The target is an archaeal ThiS family protein: MEIKVHYDFTQQELTGEMDIVELLEGSKLKELLQLIDAKIVKAGEDKNIDTTYKTTLVSGQLNGCVVFINGAAPEKLLEQELHDGDNIEFVYGFCGG

The starting antibody Fv, numbered sequentially along each chain: VH: EVQLVQSGAEVKKPGESLKISCKGSGYDILFALIGWVRQMPGKGLEWMGIILIFLEDSRYSPSFQGQVTISADKSITTAYLQWSSLKASDTAMYYCARGGSRSLYGFDHWGQGTLVTVSS VL: DIVMTQTPLSSPVTLGQPASISCRSSQSLLGSYGINYLYWLQQRPGQPPRLLIYEASNRYSGVPDRFSGSGAGTDFTLKISRVEAEDVGVYYCMQGTPKQTTFGGGTKVEIK

All structures and outcomes here are computed rather than measured, so treat them as plausible but untested predictions.

## Tyrosines in CDR-H2

Q: What do heavy-chain F54Y and L55Y do?

A: Predicted binding is far weaker, so the starting design remains the reference. There, F54 rests against target L35 and A38, and L55 against target E31. The mutant cannot be placed reliably on the target, so its contacts offer no explanation.

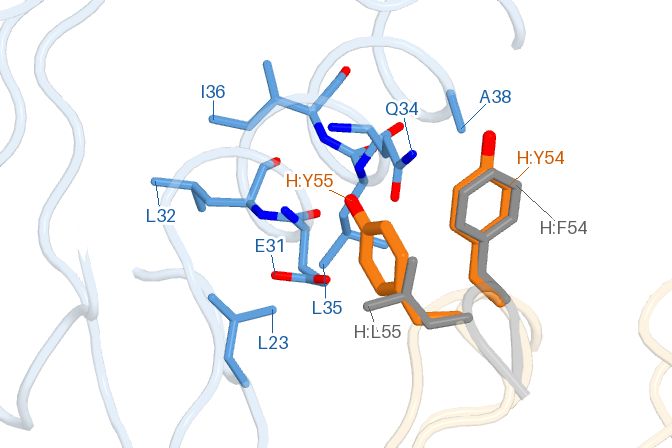
Heavy-chain F54Y and L55Y overlaid on the earlier pose near target E31, L35 and A38, with old side chains gray, new ones orange and target residues blue. Throughout, dashed lines are the polar contacts of just the one model drawn; the text goes by what most predictions agree on, which may be fewer bonds.

## Two positive charges and a phenylalanine

Q: How does heavy-chain G99K fare with light-chain Y33F and Y37R?

A: This mutant ranks better and becomes the reference. Heavy-chain K99 forms a salt bridge with target E22, where glycine had no steady contact. Light-chain R37 replaces a hydrogen bond to target E2 with salt bridges to E2 and D84, while F33 settles against target E2, K4 and G85, which tyrosine only grazed.

Matching these acidic residues plausibly outweighs the losses: heavy-chain R102's salt bridge to target D84 and S103's hydrogen bonds to target E22.

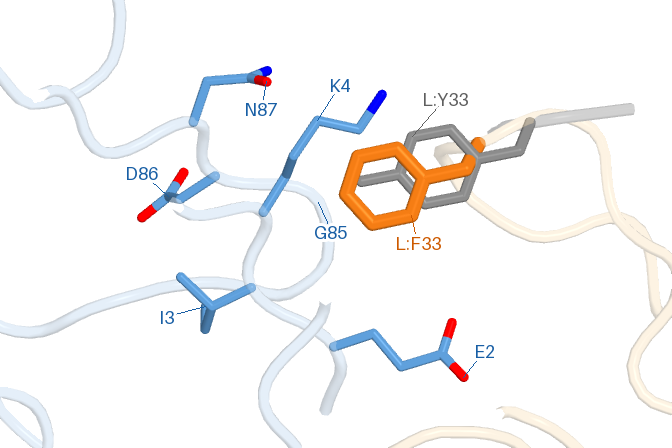
Light-chain Y33F beside target E2, K4 and G85.

## Replacing two leucines

Q: What happens with heavy-chain L52W and L104M?

A: The pair is computed to be strongly unfavorable and is dropped. In the reference, L52 touches target L24, and L104 touches target E2 and I20. Tryptophan may be too bulky here, but the mutant has no dependable pose to show it.

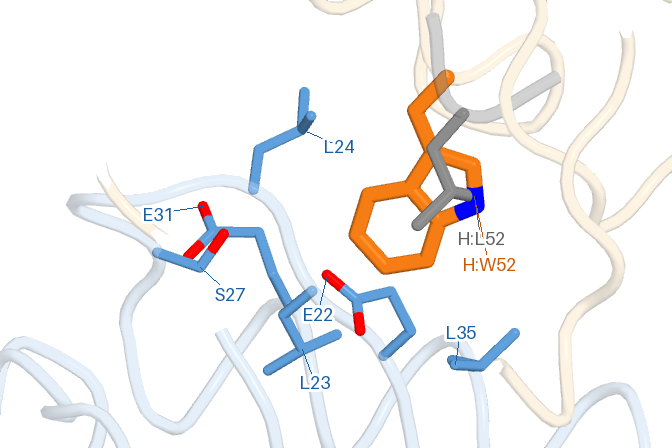
Heavy-chain L52W near target L23, L24 and L35.

## Small changes in both CDR3 loops

Q: Do heavy-chain F107Y and light-chain T97S make a difference?

A: Predicted binding is stronger, and both mutations join the reference. Neither position steadily touches the target before or after, so the contacts do not explain the gain. An indirect effect on loop shape is possible.

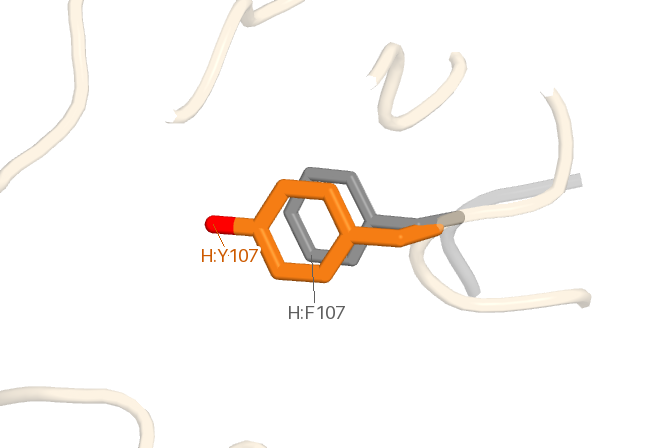
Heavy-chain F107Y, with no target residue close enough to draw.

## A proline and an asparagine

Q: What about heavy-chain S58P with light-chain K99N?

A: The mutant ranks worse, and the reference stands. Light-chain K99 lies against target E25, which the shorter, neutral asparagine hardly reaches. Heavy-chain position 58 loses its faint touch on target L24, and L52 leaves target L23, L24 and L35, although F54 gains target Q34. Proline's rigid backbone may be reshaping CDR-H2.

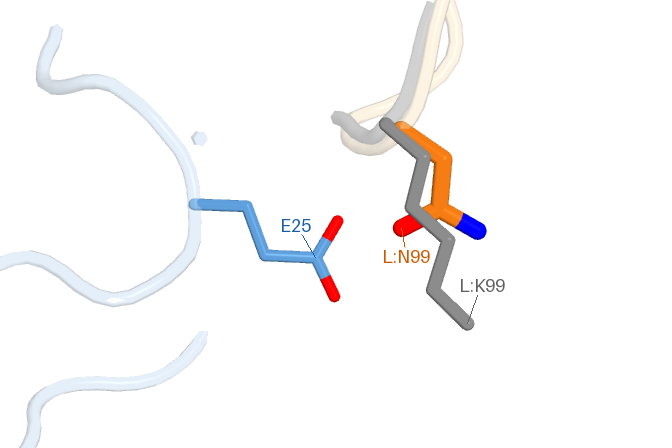
Light-chain K99N beside target E25.

## A valine and two tyrosines

Q: Where do heavy-chain L52V, R59Y and R102Y lead?

A: To weaker predicted binding, so none is kept. V52 retains target L24 but not L23 or L35, and Y59 lacks arginine's hydrogen bond to the target E25 backbone. Y102 gives up a salt bridge with target D19, gaining contact with V21 and K39 and hydrogen bonds to the L35 and I36 backbone. Heavy-chain K99 also loses its bridge to target E22. The new contacts apparently cannot repay these losses.

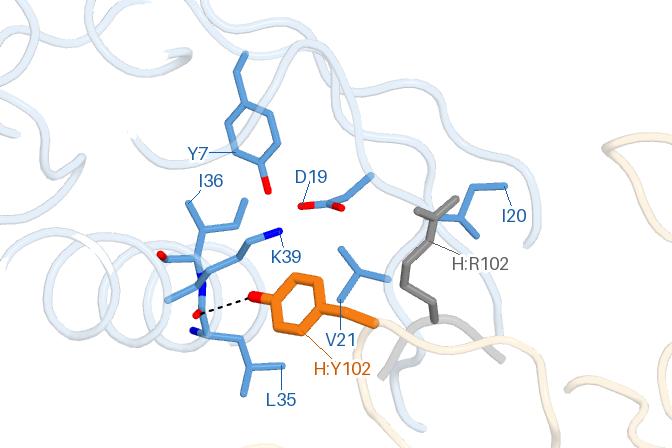
Heavy-chain R102Y among target D19, V21, L35, I36 and K39.

## One charge removed, another added

Q: How do heavy-chain D57L and light-chain F33K compare with the reference?

A: They rank far worse and are discarded. Light-chain K33 makes a salt bridge with target E2 but sacrifices the ring's contact with K4 and G85. Heavy-chain position 57 shifts from target L24 to E31, and heavy-chain I50 also loses L24. An extra charge pair seems a poor substitute for close packing.

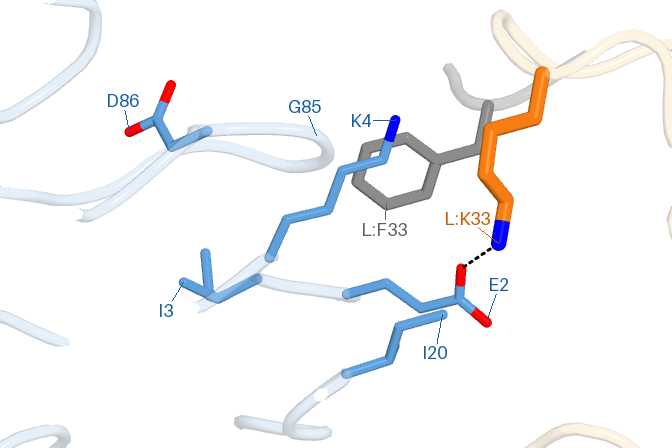
Light-chain F33K near target E2, K4 and G85.

## Asparagine and glycine in the CDR1 loops

Q: What follows from heavy-chain L33N and light-chain S32G?

A: The combination is computed to be unfavorable, leaving the reference unchanged. Heavy-chain L33 sits against target E22 and L24, which polar asparagine only brushes. Light-chain G32 has no hydroxyl to continue serine's hydrogen bond with target D84. Either loss could matter.

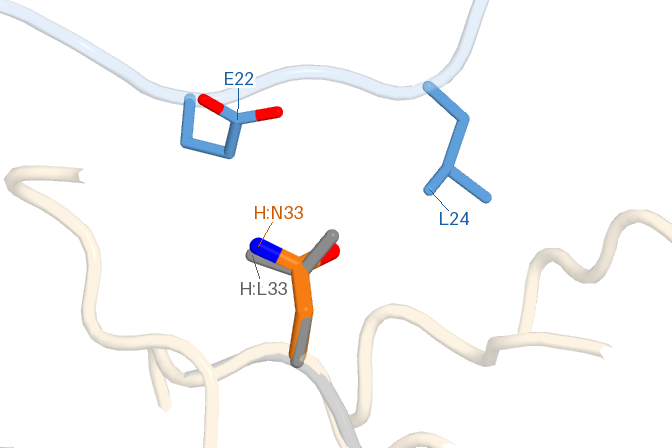
Heavy-chain L33N beside target E22 and L24.

## Exchanging two phenylalanines

Q: What if heavy-chain F54K accompanies the light-chain reversion F33Y?

A: Predicted binding is much weaker, and neither is carried forward. Heavy-chain K54 still meets target L35 and A38, but a charge probably suits these nonpolar residues poorly. Light-chain Y33 gains hydrogen bonds to the backbone of target K4 and D86 while losing E2. Elsewhere, heavy-chain L52 slips off target L23 and L35.

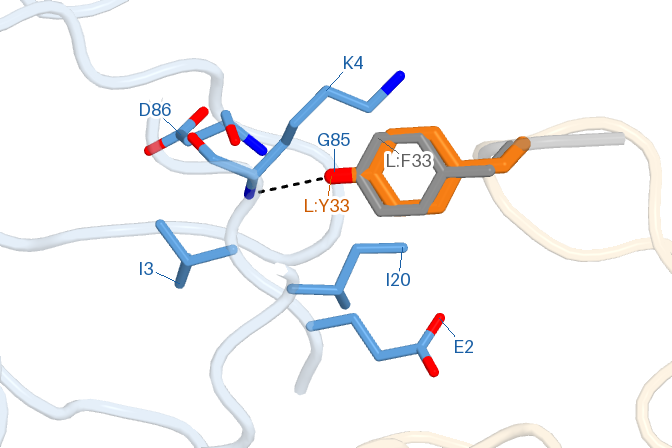
Light-chain F33Y near target E2, K4, G85 and D86.

## An aspartate and two aromatics

Q: How does a mutant with heavy-chain F31D, F54Y and S58W do?

A: It ranks worse and is set aside. F31 spans target L35, A38, K39 and K42, whereas aspartate offers only a salt bridge to K39. Y54 keeps target A38 but loses L35, and W58 skims target L24 just as serine does. Heavy-chain D28 and L30 pick up contacts on this target helix, seemingly too little to replace the aromatic cover.

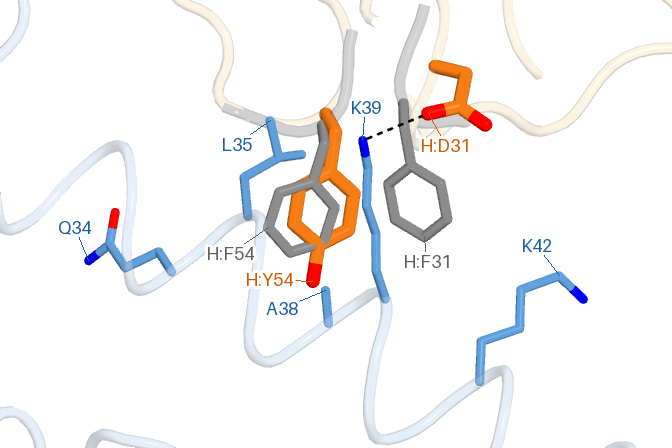
Heavy-chain F31D and F54Y beside target L35, A38, K39 and K42.

## One larger side chain, one smaller

Q: What is the effect of heavy-chain L33W and R59S?

A: It is computed to be unfavorable, so the reference holds. W33 adds target L23 to E22 and L24, but heavy-chain I50 and L52 both lose target L24, suggesting that the large ring displaces its neighbors. S59 still touches target L24, without arginine's hydrogen bond to the E25 backbone.

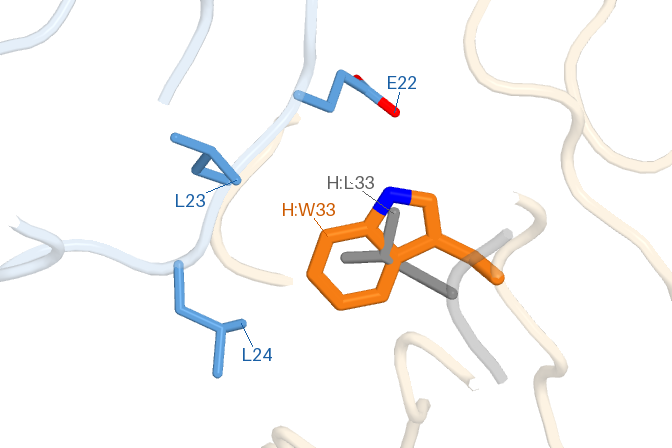
Heavy-chain L33W near target E22, L23 and L24.

## Changes across three loops

Q: How do heavy-chain R59D and S103H combine with light-chain F33L?

A: Predicted binding is weaker, and all three are dropped. Heavy-chain D59 loses the hydrogen bond to target E25 and brings negative charge toward an acidic region. H103 loses the hydrogen bond that serine makes to target E22 in the current reference. Light-chain L33 only grazes target E2, I20 and G85, perhaps because it lacks a broad, flat ring.

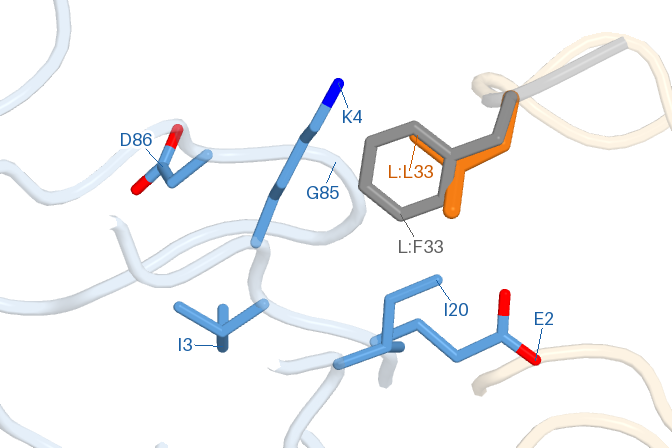
Light-chain F33L near target E2, K4, I20 and G85.

## Beta-branched residues in the CDR1 loops

Q: What comes of heavy-chain L30I and light-chain I35T?

A: The mutant ranks better and takes over as the reference. Neither position has a steady target contact with either side chain. Heavy-chain Y27, however, gains a hydrogen bond to target D46, so a subtle loop adjustment may be responsible.

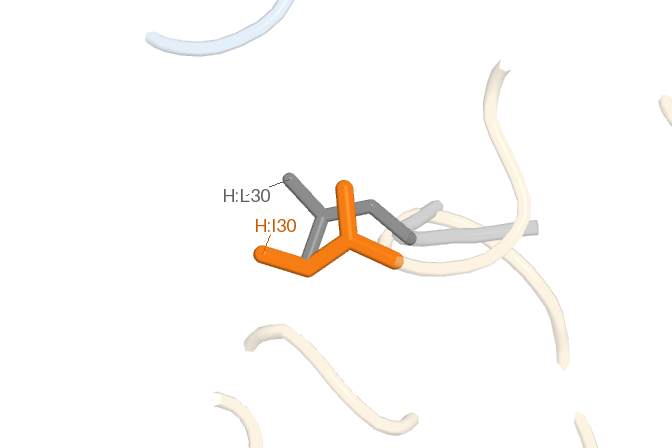
Heavy-chain L30I, with no target residue within drawing range.

## A tyrosine and a methionine

Q: What do heavy-chain F31Y and K99M change?

A: Predicted binding becomes far weaker, so both are rejected. Y31 keeps target L35, A38 and K39 but loses K42. M99 still touches target E22, yet cannot form lysine's salt bridge. The missing charge is a plausible cause, though its effect cannot be separated from that of the added hydroxyl.

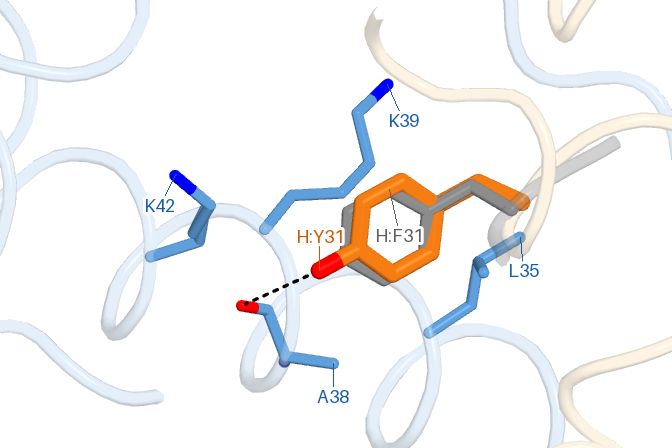
Heavy-chain F31Y beside target L35, A38, K39 and K42.

## A histidine and a valine

Q: How does heavy-chain F31H fare alongside L52V?

A: The pair ranks far worse, and the reference stays. H31 reaches target L35 and A38 but no longer K39 or K42, while V52 keeps target L24. Heavy-chain Y27 loses its hydrogen bond to target D46, although F54 and L55 gain target Q34. The smaller, more polar ring probably covers the helix less well.

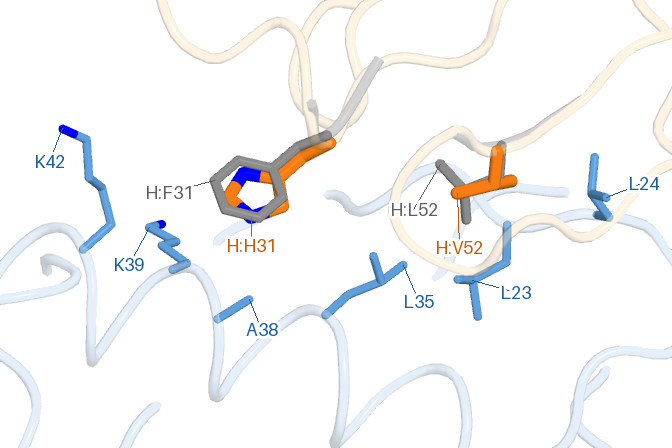
Heavy-chain F31H and L52V near target L24, L35, A38, K39 and K42.

## What this target wants

The best design, which ranks far better than the start: VH: EVQLVQSGAEVKKPGESLKISCKGSGYDIIFALIGWVRQMPGKGLEWMGIILIFLEDSRYSPSFQGQVTISADKSITTAYLQWSSLKASDTAMYYCARKGSRSLYGYDHWGQGTLVTVSS VL: DIVMTQTPLSSPVTLGQPASISCRSSQSLLGSFGTNRLYWLQQRPGQPPRLLIYEASNRYSGVPDRFSGSGAGTDFTLKISRVEAEDVGVYYCMQGSPKQTTFGGGTKVEIK

It carries heavy-chain L30I, G99K and F107Y, and light-chain Y33F, I35T, Y37R and T97S.

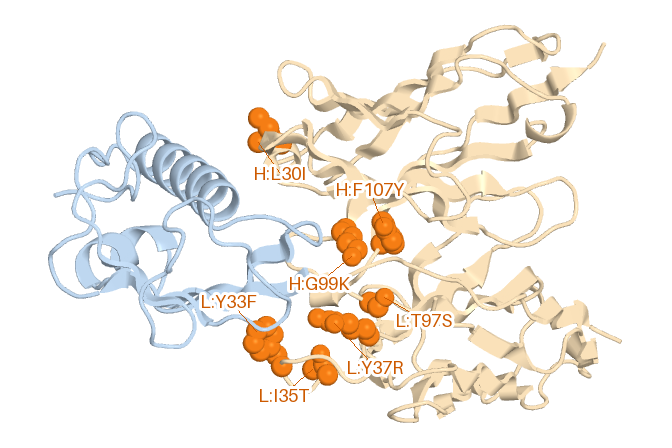
The final complex, with the target pale blue, the binder pale orange and side chains that differ from the start as orange spheres.

Every mutant combines mutations, so preferences at single positions are inferences.

The predictions favor well-placed positive charges facing the target's acidic residues: heavy-chain K99 at target E22, light-chain R37 at target E2 and D84, and both heavy-chain R59 and light-chain K99 near target E25. Hydrogen bonds from light-chain S32 to target D84 and heavy-chain Y27 to target D46 supplement them.

They also favor phenylalanine at heavy-chain 31 and 54, over the target helix around L35 and A38, and at light-chain 33, against target E2, K4 and G85. Around target E22 and L24, the preference is for medium-sized aliphatic side chains, as in heavy-chain L33, I50 and L52.

The predictions argue against making those phenylalanines polar or charged, even for a new salt bridge or hydrogen bond. They likewise disfavor enlarging or shrinking heavy-chain L33 and L52, putting proline at heavy-chain 58, and removing the positive charges that face target E22 and E25.